Shaping a minibinder against a spirochete nucleotidyltransferase domain protein

A tryptophan projects from one helix of the target, a nucleotidyltransferase domain protein from Spirochaetes bacterium ADurb.Bin110. Its broad ring lies near a tyrosine, with other greasy side chains and several charged ones around them. A 77-residue minibinder meets this surface mainly through its two helices. All structures and binding effects here are model predictions, and experiments might show otherwise.

Target sequence: MTNKIEYLDRIMDKLGELNIYKVILFGSYANGSADEESDIDLIVILDEDYSPKDYDDWLEIKMKVRRVLREINNDVALNLLVYTRPQYEMIRNEMNSFQKEIHETGKVLYEKAS

Starting binder sequence: SRADIEILKVYKEDGNLNVEFRFKGVEYVARADDAVSEQRNAEIFKLGGDKPVNDEFPDELEDIRDQALFHVLKYLQ

This is the structural model for those sequences.
């Protein structure tokens, strides 16, 4: 079966074509419970100082990431959560269940130096 | 394809993020806990109902969930 670590390396190479602020692995691959049927769960934060004005704007941003990863996604199921920096900063400032999960079991694969 | 829904209101209640919307004249709520990872799995209820009606949206469910998620993020902003 295909090595999932090789898929992560390929994913990060392709995301290098975009202006990325942070990439976080979460879900079963991050917490060690993944099996052959598990999706690779990723949060991709673009380094864009931009809040989408409406849903269509956000959909286009998500499609940019999906297009870059399309060939890989043909071979492995990806679950992608895509945010701009303002969206992510808002979520990070909320002390909610998502932030707790990410802090406890999430793995930062890339973070742009500040 | 984009589902033609009208967002009515967004609110947080009992650890859940709720998005009320209208679709083809009927009012619903998309409900998930406040973990972002769970928003992609929101359940849909008729307004005032307590039983999920996800099966009523075989072609629209994924897009309704994405629209609801967008408005949750705007609400938290």
């Amino acid at each position: 079966m295909t090595n999932k670590i090789e898929y992560l390396d390929r994913i990060m190479d392709k995301l290098g074509e975009l202006n990325i602020y942070k990439v976080i692995l979460f879900g079963s691959y991050a917490n060690g419970s993944a099996d052959e049927e598990s999706d690779i769960d990723l949060i991709v934060i673009l380094d864009e100082d931009y809040s989408p004005k409406d849903y269509d704007d956000w959909l286009e941003i998500k499609m940019k990431v999906r297009r870059v990863l399309r060939e890989i996604n043909n071979d492995v199921a990806l679950n992608l959560l895509v945010y701009t920096r303002p969206q992510y900063e808002m979520i990070r400032n909320e002390m909610n269940s998502f932030q707790k999960e990410i802090h406890e079991t999430g793995k930062v694969l890339y973070e742009k130096a500040s | 394809s984009r589902a033609d829904i009208e967002i009515l209101k967004v609110y947080k209640e009992d650890g859940n993020l709720n998005v009320e919307f209208r679709f083809k004249g009927v009012e619903y709520v998309a409900r998930a806990d406040d973990a972002v990872s769970e928003q992609r799995n929101a359940e849909i209820f008729k307004l005032g109902g307590d039983k999920p009606v996800n099966d009523e949206f075989p072609d629209e469910l994924e897009d309704i969930r994405d629209q609801a998620l967008f408005h949750v993020l705007k609400y938290l902003q």

Each variant is made from, and compared with, the best design so far, called the reference. Swaps are always in the binder, and the residues they touch belong to the target.

We begin with p.Asp4Ser/p.Asp34Asn, both in loops. Asp4 has no lasting partner, and Asp34 only grazes the target's Asn96 and Ser97. Introduced into this binder, the pair is predicted to be neutral for binding. Neither new side chain holds a steady contact, so little seems to rest on them in this pose. The starting design remains the reference.

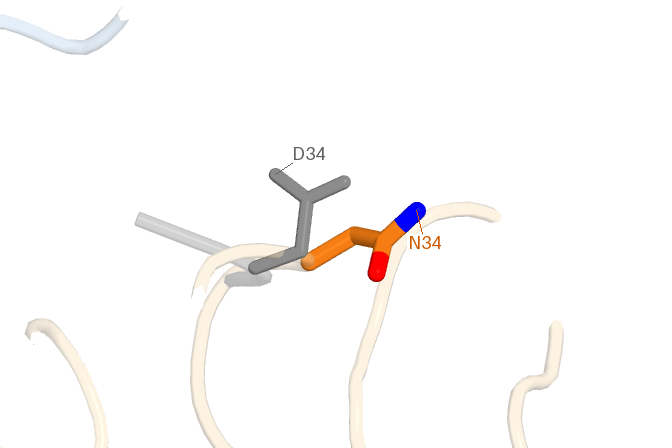
The p.Asp34Asn swap, with the old binder laid onto the new pose and no target residue in range; close-ups show old side chains in gray, new ones in orange and target residues in blue. Only one of the repeated predictions is pictured each time, with dashes for its possible hydrogen bonds; only those that persist from model to model count as bonds in the text.

In p.Val36Ser/p.Phe70Leu, the first helix gives up a valine that brushes the target's Ile91, and the second a ring that lies against Asp54, Tyr55 and Trp58. This variant is predicted to show far weaker binding than the reference. It cannot be placed reliably on the target, so there are no new contacts to read. Both swaps remove nonpolar surface, and either could be responsible.

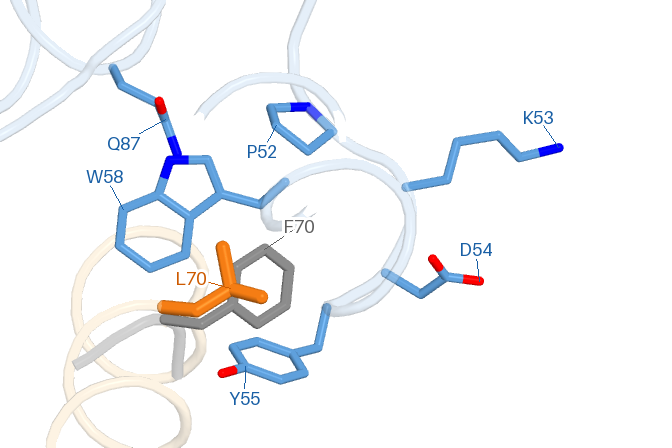
The p.Phe70Leu swap, laid onto the earlier design's pose, near target Asp54, Tyr55 and Trp58.

The swap p.Glu38Met replaces a first-helix glutamate with no steady target contact. The resulting binder is modelled as likely tighter, and it becomes the reference. Met38 has no regular partner either, but the binder's Asp34 now leans on the target's Asn96, and the backbone of binder Ala35 hydrogen-bonds to Glu94. Any benefit seems indirect, and the contacts do not establish its cause.

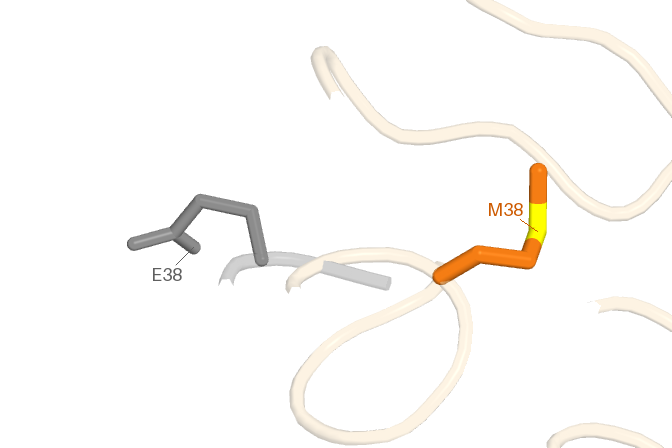
The p.Glu38Met swap, with the old binder laid onto the new pose and no target residue in range.

On the second helix, p.Leu69Val shortens a side chain resting on the target's Trp58. It is expected to leave affinity intact, so the reference stays. Valine still reaches the ring, and the binder's Asp33 and Asp34 gain hydrogen bonds to Ser97. Leucine's extra length appears dispensable.

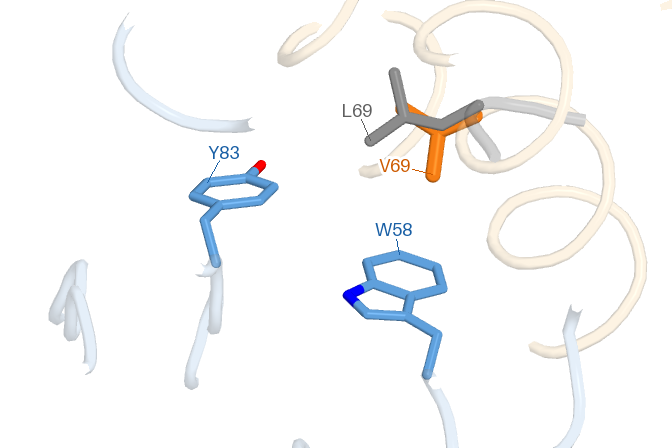
The p.Leu69Val swap beside target Trp58 and Tyr83.

Now p.Phe70Leu comes alone, removing a ring that in this reference touches the target's Pro52, Asp54, Tyr55 and Trp58. The model suggests that it leaves affinity lower than before. Leucine keeps Asp54 and Tyr55 but loses Pro52 and Trp58, and new polar contacts elsewhere do not appear to compensate. A broad, flat ring probably spans this patch in a way that a smaller, branched side chain cannot.

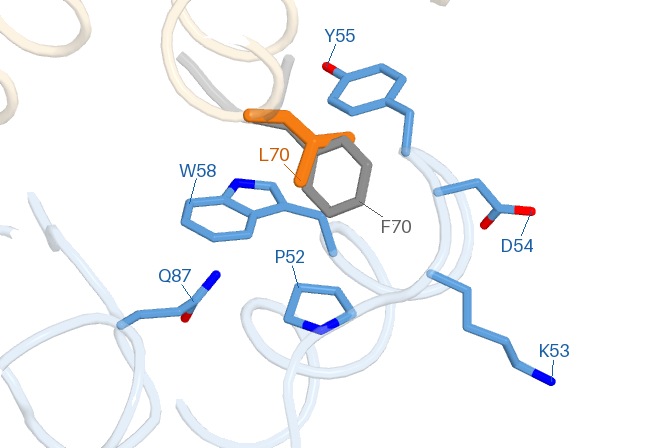
The p.Phe70Leu swap among target Pro52, Asp54, Tyr55 and Trp58.

The variant p.Arg40Leu/p.Leu76Tyr alters both helices. Arg40 lies on the target's Phe98 and forms a salt bridge, a pairing of opposite charges, with Glu101, while Leu76 rests against Glu94. By prediction, the variant should bind about as well as the reference, which is retained. Leu40 settles against Phe26 and Leu81, and Tyr76 only skims Met90, Glu94 and Met95. Nonpolar contact may be making up for the lost salt bridge.

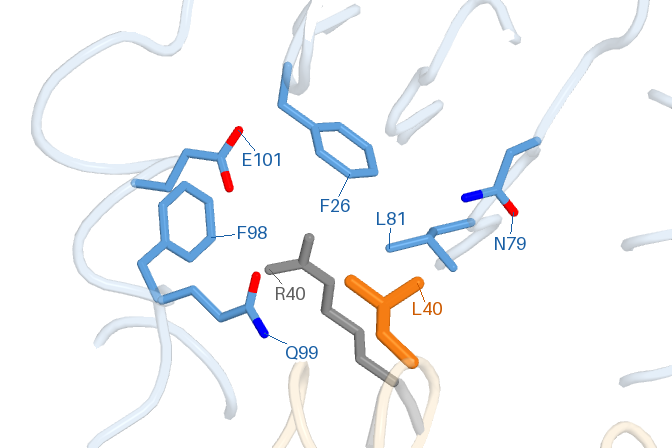
The p.Arg40Leu swap near target Phe26, Leu81, Phe98 and Glu101.

The same positions change in p.Arg40His/p.Leu76Arg, again starting from arginine at the target's Phe98 and Glu101 and leucine at Glu94. This pair is a predicted setback for binding. His40 touches Phe26 and hydrogen-bonds to Asn79, and Arg76 forms a salt bridge with Glu94. However, the binder's Val36 loses Ile91 and its Phe70 loses Pro52. The new polar bonds may not repay the poorer nonpolar fit, though neither swap is tested alone.

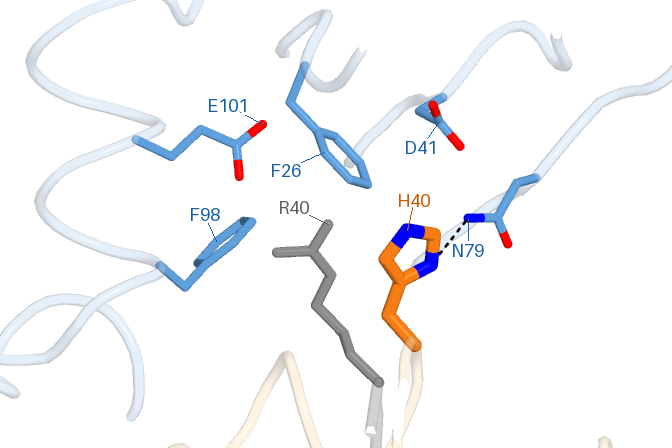
The p.Arg40His swap near target Phe26, Asn79, Phe98 and Glu101.

With p.Glu62Ala, the second helix gives up a glutamate paired with the target's Arg66. Its computed binding is on par with the reference, which stands. Alanine makes no steady contact, so the salt bridge seems to be worth little, as is common where water competes for both charges.

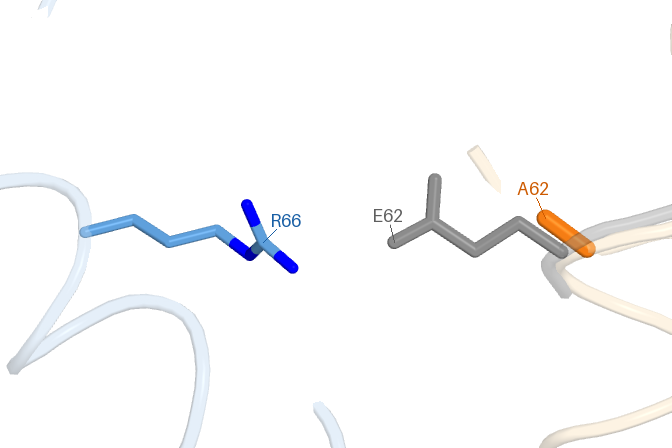
The p.Glu62Ala swap opposite target Arg66.

Near the binder's amino terminus, p.Arg2Ala trims an arginine that lies against the target's Tyr55 and pairs with Asp56. This binder is modelled as likely looser than the reference. Alanine still touches Tyr55, but the salt bridge is gone. This charge pair seems to matter more than the previous one, perhaps because it sits beside an aromatic contact.

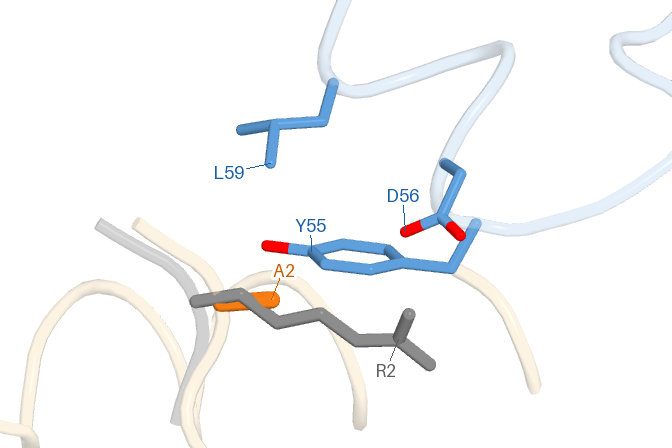
The p.Arg2Ala swap near target Tyr55, Asp56 and Leu59.

The swap p.Leu69Ala cuts the leucine on the target's Trp58 back to a methyl group. It is expected to raise affinity, and the variant becomes the reference. Ala69 hardly reaches the tryptophan, but the binder's Gln39 now lies against it, while binder Asp33 hydrogen-bonds to Ser97 and binder Asp34 to the Phe98 backbone. Alanine may leave room for the first helix to settle in, where valine is perhaps still too bulky.

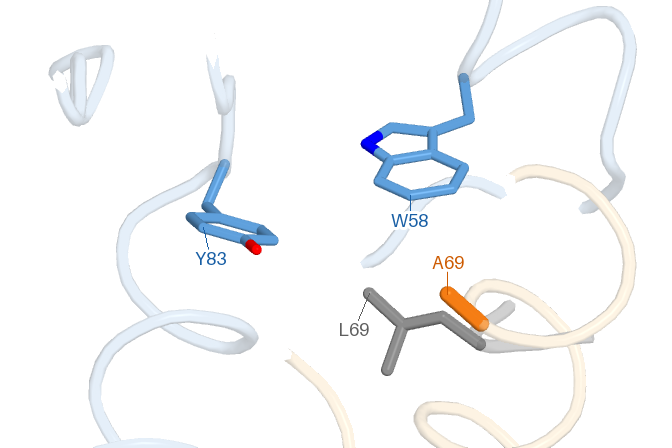
The p.Leu69Ala swap beside target Trp58 and Tyr83.

Next comes p.Ala35Asn/p.Asp66Val/p.Phe70Ile. Ala35 bonds through its backbone to the target's Glu94, Asp66 touches Tyr55 and pairs with Lys62, and Phe70 covers the patch from Pro52 to Trp58. The model suggests that affinity ends up far lower than before, and it finds no trustworthy placement for the binder. Losing both a ring and a salt bridge around Tyr55 is a plausible cause, but the blame cannot be divided among the swaps.

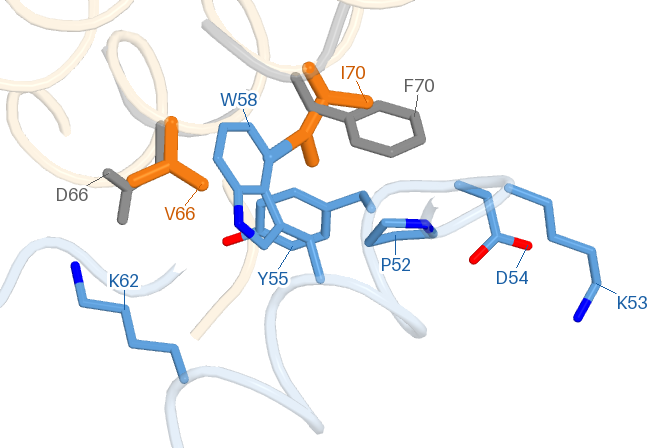
The p.Phe70Ile and p.Asp66Val swaps near target Tyr55, Trp58 and Lys62.

The swap p.Asp4Asn removes the charge from a loop residue with no steady partner. The variant is expected to bind as well as the reference, which is unchanged. Asn4 also stays clear of the target, as serine did, suggesting a tolerant position outside the interface.

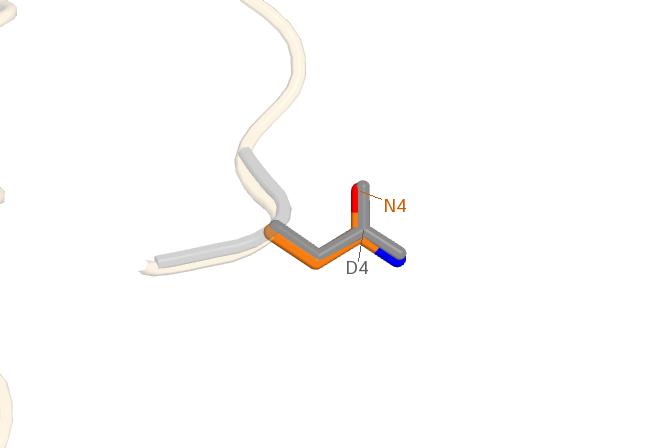
The p.Asp4Asn swap, with no target residue near enough to draw.

In p.Arg40Met/p.Phe70Ile, the outgoing arginine touches the target's Phe26, Phe98 and Glu101, and the outgoing ring touches Pro52, Asp54, Tyr55 and Trp58. Together, the swaps are predicted to be a large setback. Met40 meets Phe26 and Leu81, while Ile70 keeps only Tyr55 and Trp58. Since Leu40 made similar contacts in a neutral variant, suspicion falls on the missing ring, although this pair does not prove it.

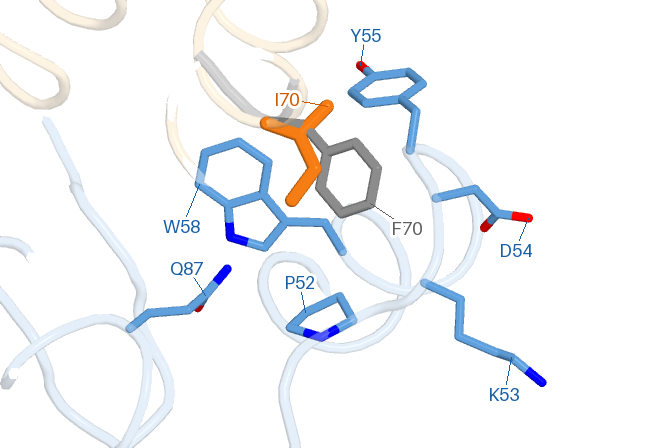
The p.Phe70Ile swap among target Pro52, Asp54, Tyr55 and Trp58.

Along the second helix, p.Ala69Ile/p.Lys74Leu/p.Leu76Phe replaces an alanine grazing the target's Trp58, a lysine grazing Pro52 and Lys53, and a leucine against Glu94. This variant is predicted to show weaker binding than the reference. Ile69 presses on Trp58 and Tyr83, Leu74 has no steady partner, and Phe76 only brushes Met90 and Glu94. The binder's Gln39 and Leu73 both lose Trp58, which fits crowding by the larger residue at 69, though the other swaps may contribute.

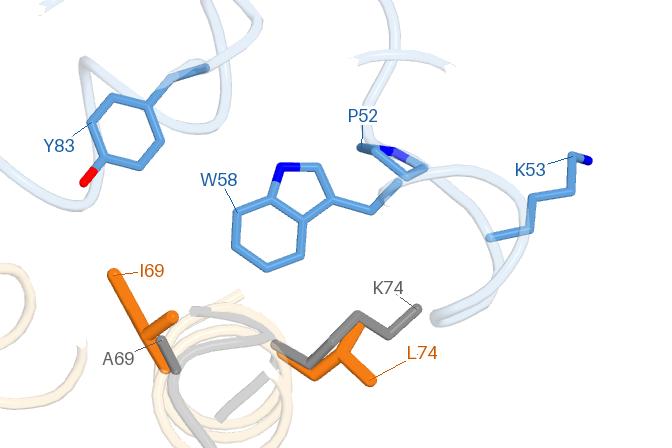
The p.Ala69Ile and p.Lys74Leu swaps near target Pro52, Lys53, Trp58 and Tyr83.

The variant p.Phe23Leu/p.Ala35Ile/p.Arg40Ile changes a strand residue with no steady target contact, the alanine whose backbone bonds to Glu94, and the arginine at Phe26, Phe98 and Glu101. It is modelled as likely tighter and takes over as the reference. Leu23 stays out of the interface, Ile35 nestles against Met90, Ile91 and Glu94, and Ile40 against Leu81 and Phe98. The isoleucines plausibly suit this largely greasy surface, but no single swap can take the credit.

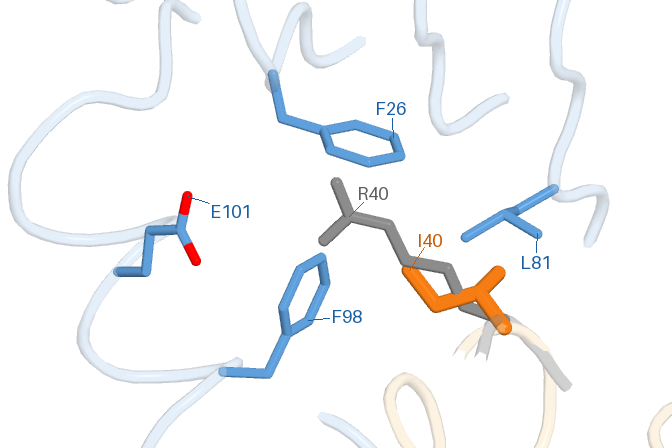
The p.Arg40Ile swap near target Phe26, Leu81, Phe98 and Glu101.

In p.Asp63Asn/p.Gln77Glu, a second-helix aspartate that touches and hydrogen-bonds to the target's Tyr55 loses its charge, and the terminal glutamine, just brushing Ser51 and Met90, gains one. The pair is expected to raise affinity and is carried forward. Asn63 keeps the hydrogen bond, while Glu77 bonds to Ser51 and rests on Met90. The binder's Lys74 also gains a bond to the Pro52 backbone, and its Asp66 one to Tyr55. A better anchored helix end may explain the gain, though the swaps are not separated.

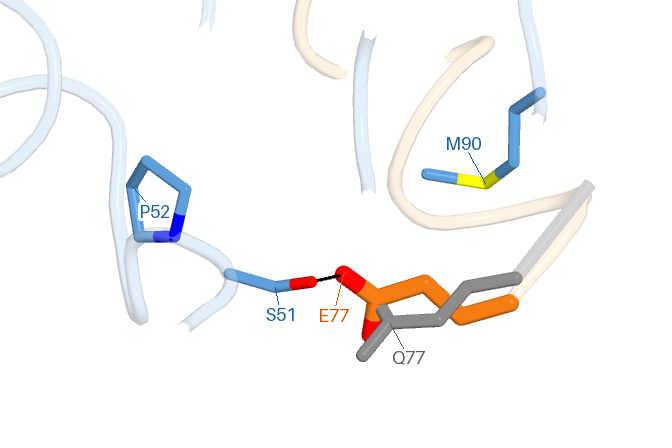
The p.Gln77Glu swap near target Ser51, Pro52 and Met90.

The variant p.Leu73Thr/p.Lys74Glu alters a leucine lying against the target's Trp58, Gln87 and Met90, and the lysine bonded to the Pro52 backbone. The model suggests that this leaves affinity lower than before. Thr73 retains only Met90, and Glu74 merely grazes Lys53. Threonine is probably too short to bridge the patch, and glutamate cannot donate a hydrogen bond to a backbone carbonyl. Either loss could matter.

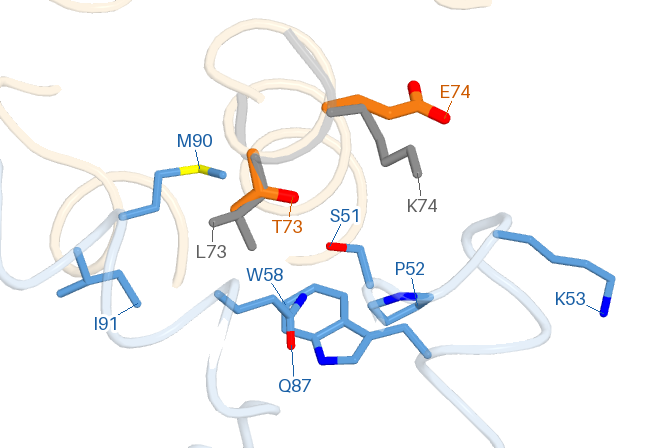
The p.Leu73Thr and p.Lys74Glu swaps near target Pro52, Lys53, Trp58, Gln87 and Met90.

With p.Asn63Arg/p.Asp66Asn, the binder exchanges two residues hydrogen-bonded to the target's Tyr55, the aspartate also pairing with Lys62. This variant is predicted to bind less tightly than the reference. Arg63 only skims Tyr55, and Asn66 touches it but keeps neither polar bond. The binder's Arg2 also loses Tyr55 and Asp56. The pair appears to unsettle the whole polar network around the tyrosine.

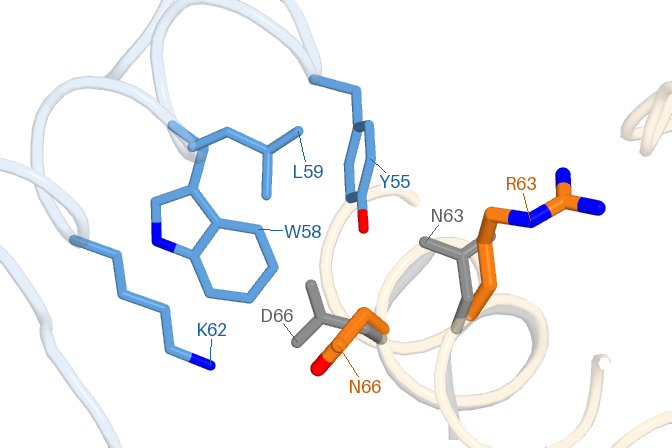
The p.Asp66Asn and p.Asn63Arg swaps near target Tyr55, Trp58, Leu59 and Lys62.

The best design overall therefore carries p.Phe23Leu/p.Ala35Ile/p.Glu38Met/p.Arg40Ile/p.Asp63Asn/p.Leu69Ala/p.Gln77Glu. It is predicted to bind far better than the starting design, and its interface is modelled with confidence.

Final binder sequence: SRADIEILKVYKEDGNLNVEFRLKGVEYVARADDIVSMQINAEIFKLGGDKPVNDEFPDELENIRDQAAFHVLKYLE

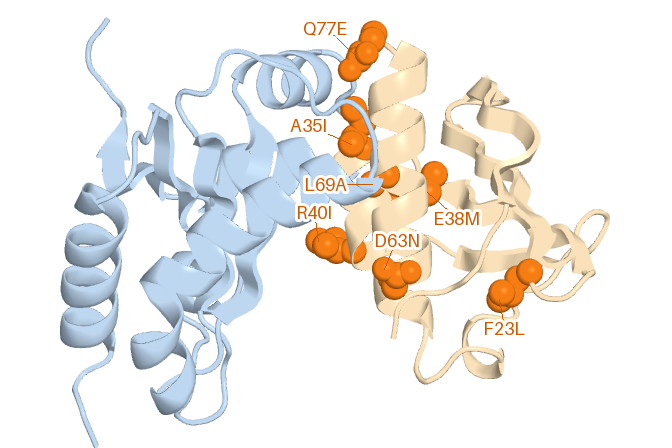
The final complex, with the target pale blue, the binder pale orange and side chains that differ from the start as orange spheres.

The predictions favor a binder that covers the target's Tyr55 and Trp58 with phenylalanine at 70, supported by leucine at 73 and a small residue at 69. On the first helix they favor branched, nonpolar side chains at 35, 36 and 40, facing the target's Met90, Ile91, Leu81 and Phe98, although that evidence comes from combined swaps. Around this core, the favored binder offers Arg2 to the target's Asp56, Asn63 to Tyr55, Asp66 to Lys62, Lys74 to the Pro52 backbone and Glu77 to Ser51. Its Asp33 and Asp34 hold the target around Ser97, and its Gln39 bonds to Tyr83.

Binder positions 4 and 62 look tolerant, while methionine at 38 is favored for reasons the contacts leave open. The predictions argue against replacing the ring at 70 with a branched side chain or removing the arginine at 2 and, less directly, against bulk at 69, shortening 73 or disturbing the polar contacts around the target's Tyr55.